Client: What surface of the target does the binder cover? The target is a GRF-type domain-containing protein from Lolium multiflorum, and the binder is a 66-residue minibinder.

Target: MVSSDPKENPRKWKHTVDLWPSNFPEGTEQARCWCGDLCVSKRCDDWDAKHGRRFWMCPNYAHDKAKPRNPYDYPPSPPPLCQFVKWIDLEQSTSHKEEVAYEEGRKWNYMFNLIREEEREKKMKIRLEKQRLEKEKKEQEEKDLREAEREKKRERARRAREDAEAQEDATKRKGKYPHWTQ

Starting binder: QKKKKFLKIARKLLKKIKKNPGISKKEYKLYKKLYKFIKFAASIKNKFFDDDFFKEAVDFLKKAAK

A model of the two together, with the target as the first chain:
Amino acid sequence: MVSSDPKENPRKWKHTVDLWPSNFPEGTEQARCWCGDLCVSKRCDDWDAKHGRRFWMCPNYAHDKAKPRNPYDYPPSPPPLCQFVKWIDLEQSTSHKEEVAYEEGRKWNYMFNLIREEEREKKMKIRLEKQRLEKEKKEQEEKDLREAEREKKRERARRAREDAEAQEDATKRKGKYPHWTQ
Amino acid sequence: QKKKKFLKIARKLLKKIKKNPGISKKEYKLYKKLYKFIKFAASIKNKFFDDDFFKEAVDFLKKAAK
Repeated sequence: MVSSDPKENPRKWKHTVDLWPSNFPEGTEQARCWCGDLCVSKRCDDWDAKHGRRFWMCPNYAHDKAKPRNPYDYPPSPPPLCQFVKWIDLEQSTSHKEEVAYEEGRKWNYMFNLIREEEREKKMKIRLEKQRLEKEKKEQEEKDLREAEREKKRERARRAREDAEAQEDATKRKGKYPHWTQ
Repeated sequence: QKKKKFLKIARKLLKKIKKNPGISKKEYKLYKKLYKFIKFAASIKNKFFDDDFFKEAVDFLKKAAK
């Protein structure tokens, strides 16, 4: 279903700041950006002194949003149309920054653990495949040795038969004339 | 002091990742975000941000730099 609402501009943030300002500092007023439009608020996520501080920013995107290719595709938002910034919050307390940093650190630590587990699994698969190939090589070598022994037995049996036939022939020739010579 | 060493290594790795043609701009932003975070975390007096944490972060960047 394609939206045809004339009020919905694809180059504008859906979330305008017409929400309750109850947790904003006293005296906070919604700013207008250089485009003349009422700003939206956003939290700074840079890891520096400004982390967690809210600021007013342009409600318009510089270009159209990319459409998701599938339900799991989350394309990044475009940059704002203008660079207007007006801070809402004072610098966050050290205690608050430490709490937020701790939670973020836990998320990174979880990711590090997942990657370590993937590496462990890959090493295990390589080790098992190496063991399987070595087992097959050993089994083939044993099979070849058994075949070589059987061939030696067949060759010995064939030579023994040939020797027996040659001796029998020689005996017949001597036995043709055993009783005169005299 | 060990934290400074980890951060120095991490900075070098991030430069390598930036030059790696197999790394997209989106992926590079992820690694840059990690670097900025650990740089800030190094200034925090919290047992969670010990040498093992920074070592894991550096190892994560090393895999990306390859």

Consultant: It covers a helix, from about K97 to E119, and a neighboring loop around W47. Every structure and binding effect here is computed, not measured. Mutations always refer to the binder, and the best design so far is the baseline.

Client: Binder F37 touches target W47, A101, E104, G105 and W108; F48 touches Y102, G105 and R106; F53 touches G105 and F112; F60 touches M111, F112 and I115. How do F37Y, F48L, F53Y and F60L together affect binding?

Consultant: Very negatively, most likely. No reliable pose emerges, so contacts cannot identify a culprit.

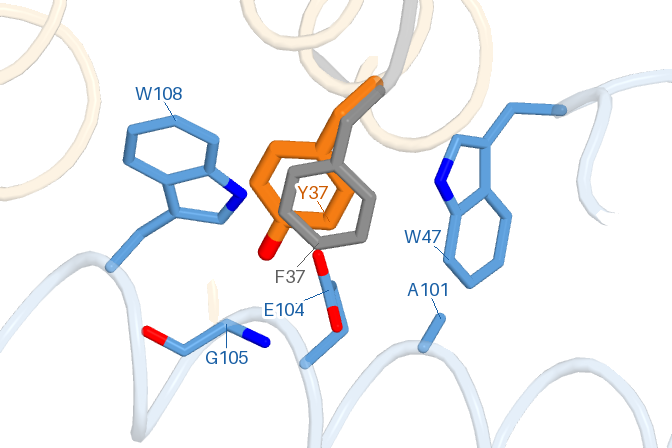
F37Y, laid onto the earlier pose, near target W47 and W108, with the old side chain gray, the new orange and target residues blue. These views use one predicted model apiece and draw its polar contacts as dashes; the text goes by what most predictions agree on, which may be fewer bonds.

Client: Binder F49 lies against target A101 and Y102. Can I order F37L, F49R and F60M without losing binding?

Consultant: Yes, predicted binding holds steady, leaving the baseline in place. The pose shifts: L37 keeps target W47, A101 and E104, R49 has no stable partner, and M60 meets W108 and F112. Repositioning may offset the lost packing.

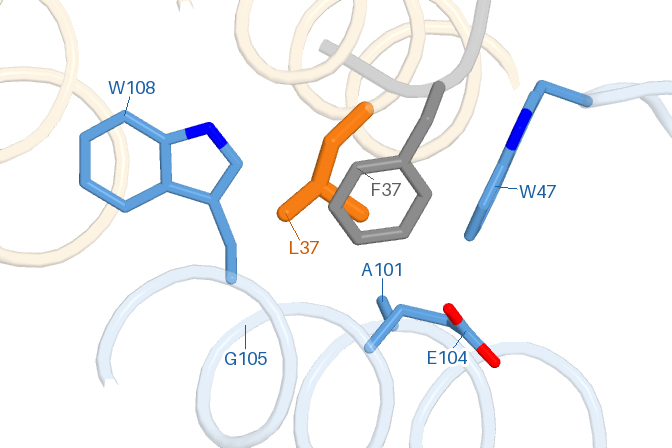
F37L near target W47, A101 and W108.

Client: Binder F40 touches target W47, K97 and A101, and K63 pairs with E119. Do F40Y and K63Y make it stick better?

Consultant: Yes, predicted binding improves, making this the baseline. Y40 rests on target W47 and D48. Y63 packs against I115 and E119 and hydrogen-bonds to E118 and K122, which may outweigh the lost salt bridge.

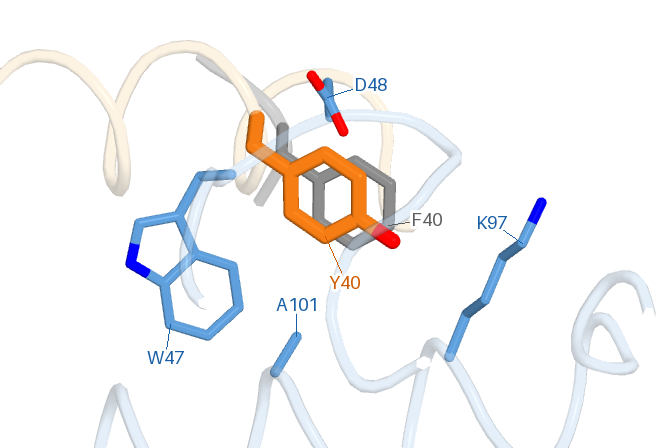
F40Y near target W47 and D48.

Client: Binder I44 touches target E98 and A101, E56 touches F112 and pairs with R116, and D59 has no stable partner. What is expected from I44L, E56K and D59E?

Consultant: Probably improved binding, and all three carry forward. L44 only grazes the target, but K56 hydrogen-bonds to N109 and N113 while lying against F112 and R116. Binder E59 and D52 now pair with R116, so a richer polar network plausibly helps.

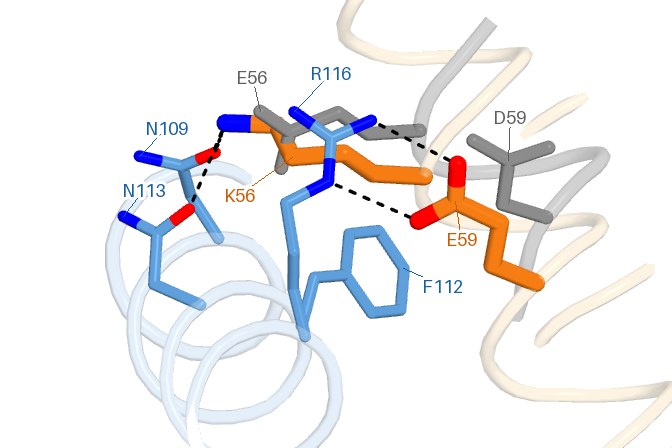
E56K and D59E near target N109, N113 and R116.

Client: Binder K33 forms a salt bridge with target D45. What impact do K33H, F37Y, F53H and K56Q have?

Consultant: Strongly negative, most likely. H33 moves to target W47 and W108, Y37 hydrogen-bonds to the helix backbone but leaves W47, H53 abandons F112, and Q56 merely touches N109. Losing polar links and aromatic packing together may explain it.

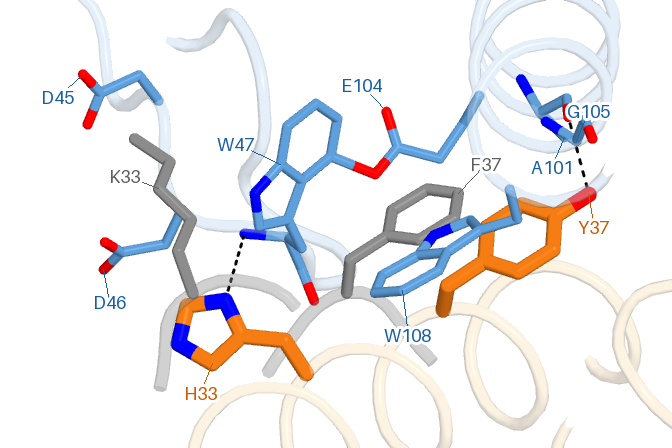
F37Y and K33H near target D45, W47 and W108.

Client: Binder N46 grazes target E98, and Y63 now rests on I115 and E119. Is F37R, N46H, Y63W safe to order?

Consultant: No, binding likely drops. The pose shifts, with R37 pairing with target E104, H46 hydrogen-bonding to E98, and W63 to E118. These bonds apparently cannot replace F37's broad packing and other lost contacts.

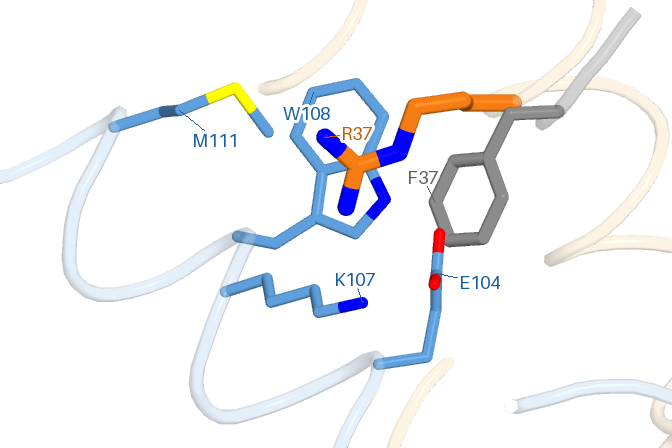
F37R near target E104 and K107, with the old binder laid onto the new pose.

Client: Binder D52 and E59 pair with target R116, and F48 now also reaches N109. Do K33M, F48M, D52A and E59L strengthen binding?

Consultant: No, predicted binding worsens. M33 only brushes the target loop, M48 misses N109, and both salt bridges to R116 vanish. That leaves binder K56 near a like charge, probably adding to the cost.

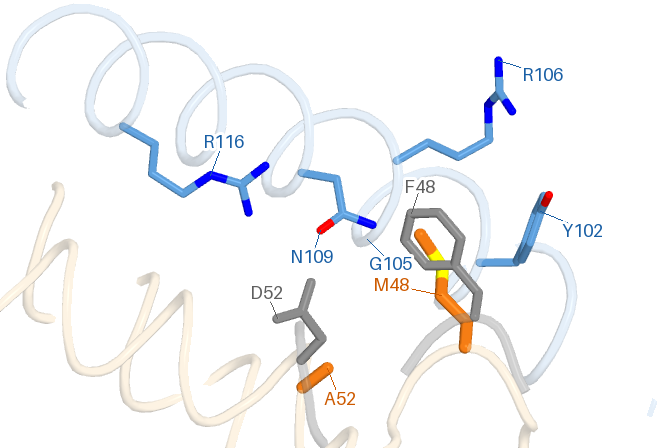
F48M and D52A near target Y102, R106 and R116.

Client: Returning to those binder positions facing target D45, W108, E98 and Y102, what should I expect from K33I, F37T, N46A and F48Y?

Consultant: Probably much weaker binding, with no trustworthy pose. Threonine may be too small to cover F37's patch, but nothing isolates it.

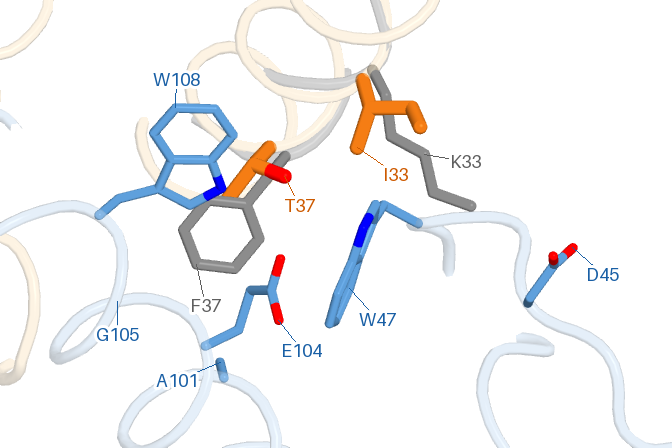
F37T and K33I, laid onto the earlier pose, near target D45, W47 and W108.

Client: Binder F53, A57 and F60 all touch target F112. How would you describe the impact of F53M, A57I and F60L?

Consultant: Severely negative, most likely, again without a dependable pose. Removing two rings while enlarging alanine could spoil the fit around F112.

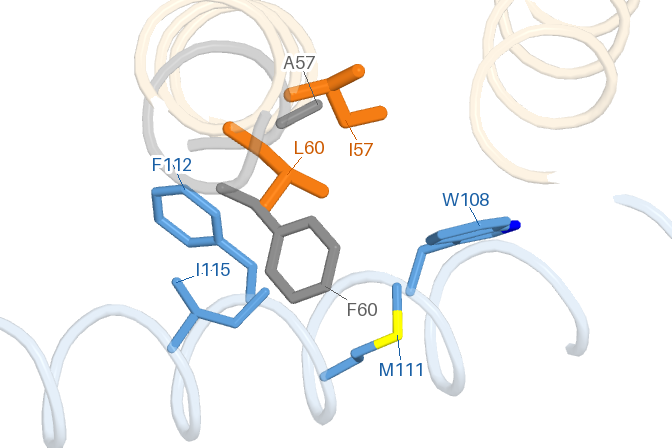
F60L and A57I near target W108, F112 and I115.

Client: Binder F49 now touches target A101 and G105, and K56 bonds to N109 and N113. Can I order F49D and K56W without worry?

Consultant: No, binding likely falls. D49 finds no stable partner, and W56 keeps target F112 and R116 but forfeits the hydrogen bonds. Either loss could matter.

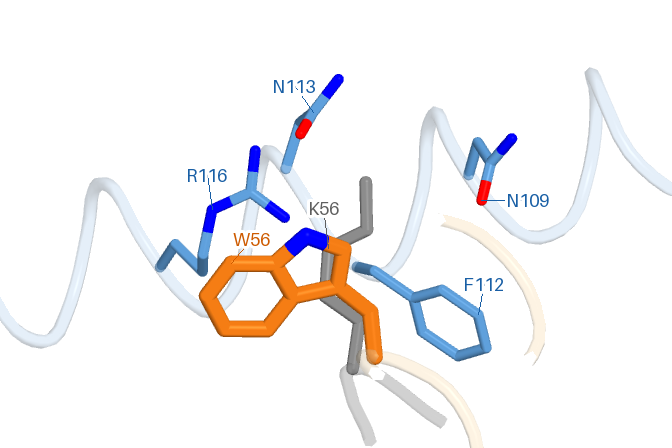
K56W near target N109, F112 and R116.

Client: Binder Y40 rests on target W47 and D48, while N46 grazes E98. Do Y40M and N46R make it stick better?

Consultant: No, modeled binding gets worse. R46 pairs with target E99 and touches Y102, but M40 leaves the loop for A101. A ring probably covers W47 better.

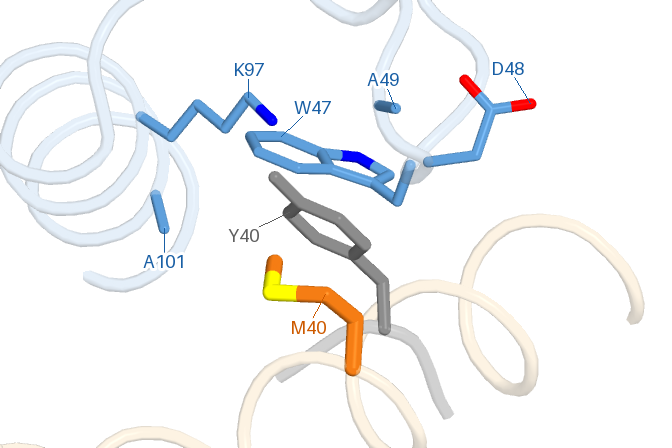
Y40M near target W47, D48 and A101.

Client: Binder K33 pairs with target D45, N46 grazes E98, and F60 and Y63 share I115. What is the expected outcome of K33R, N46L, F60Y and Y63I?

Consultant: Probably stronger binding, giving a new baseline. R33 hydrogen-bonds to target D45's backbone and lies against W47, and L46 packs against E98. Y60 keeps W108, F112 and I115, and I63 keeps I115 and E119. Added packing may be responsible, though credit cannot be divided.

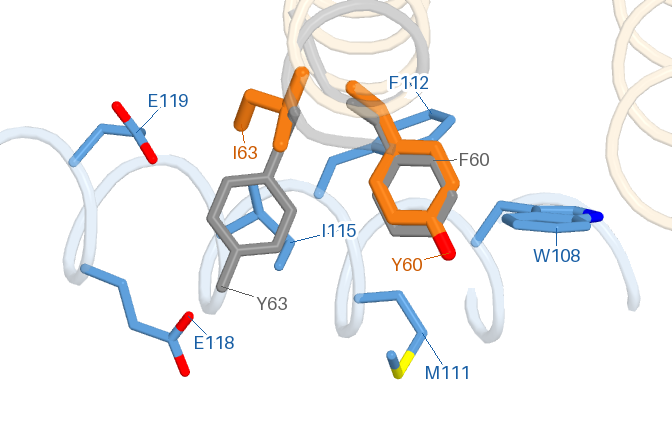
F60Y and Y63I near target F112, I115 and E119.

Client: Binder Y40 still covers target W47, and D52 and E59 pair with R116. What impact do Y40F, D52E and E59D have?

Consultant: Negligible, most likely, so the baseline stays. F40 keeps target W47 and D48 and adds K97 and A101, and both salt bridges survive. Ring and charge seem to matter more than hydroxyl or length.

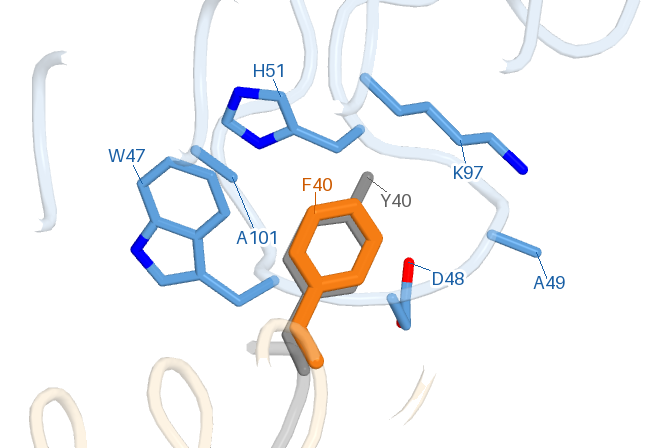
Y40F near target W47, D48 and K97.

Client: Binder L30 and L34 touch target W108, L34 also touches F112, and F48 spans Y102 to N109. Can I safely order L30Q, L34A and F48M?

Consultant: No, binding likely declines. Q30 and A34 still meet target W108, but A34 misses F112, M48 misses N109, and binder R33 releases the loop. Thinner hydrophobic coverage is a plausible cause.

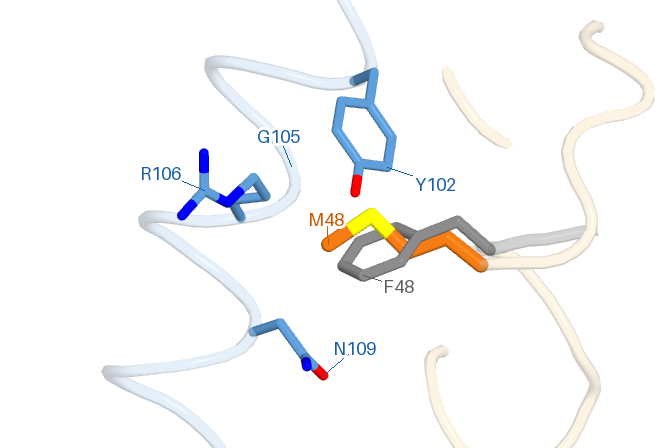
F48M near target Y102, R106 and N109.

Client: Binder R33 holds target D45 and W47, and Y60 touches W108, F112 and I115. Do R33K and Y60I tighten binding?

Consultant: No, predicted binding weakens. K33 has no stable partner, I60 misses target W108, and binder D52 loses R116. The shorter side chains may reach less surface.

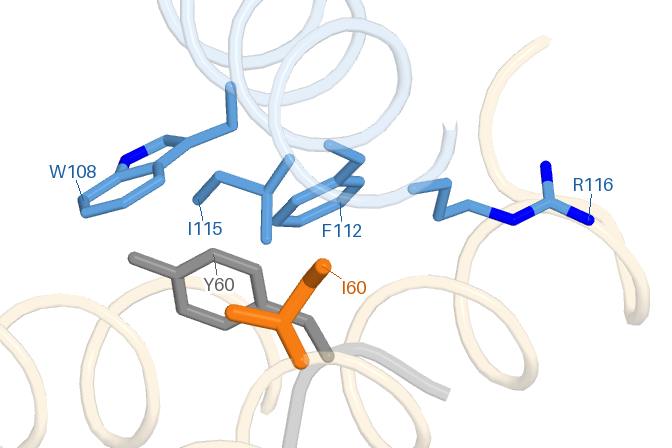
Y60I near target W108, F112 and I115.

Client: And what is expected from R33K, Y40N and Y60L, where Y40 rests on target W47 and D48?

Consultant: Probably greatly diminished binding. K33 and N40 only skim the target helix, L60 misses W108, and binder F37 loses W47. Letting go of the loop may explain the size of the drop.

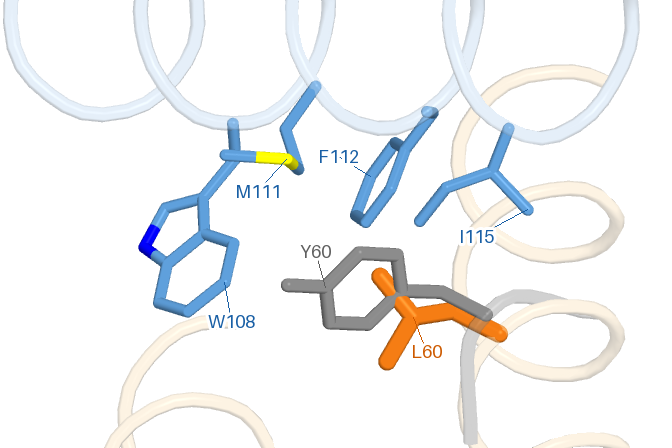
Y60L near target W108, F112 and I115.

Client: Which design is best overall?

Consultant: The one that added K33R, N46L, F60Y and Y63I, retaining F40Y, I44L, E56K and D59E. It is predicted to bind far better than the start, with a confidently modeled interface.

Final binder: QKKKKFLKIARKLLKKIKKNPGISKKEYKLYKRLYKFIKYAASLKLKFFDDDFFKKAVEYLKIAAK

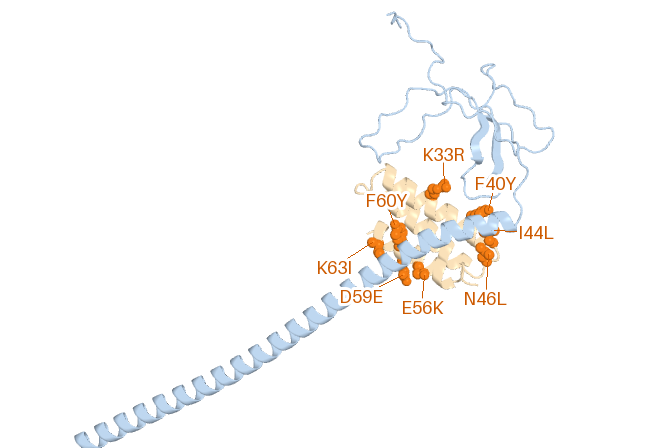
The final complex, target pale blue and binder pale orange, with side chains that differ from the start as orange spheres.

Client: What does this target want from a binder?

Consultant: The predictions favor a hydrophobic face along its helix: phenylalanines at binder 37, 48, 49 and 53, leucines at 30 and 34, alanine at 57, and a ring at 60 spanning target W108, F112 and I115. Tyrosine or isoleucine at 63 extends that cover. The target's W47 loop suits arginine at binder 33 and either phenylalanine or tyrosine at 40. Lysine at 56 reaches target N109 and N113, while acids at 52 and 59 pair with R116.

The predictions argue against polar replacements at binder 37, removing the ring at 40, leucine or isoleucine at 60, and stripping the acids. These preferences come from combined mutations, and one shifted pose tolerates L37, R49 and M60 together, so no single rule is absolute.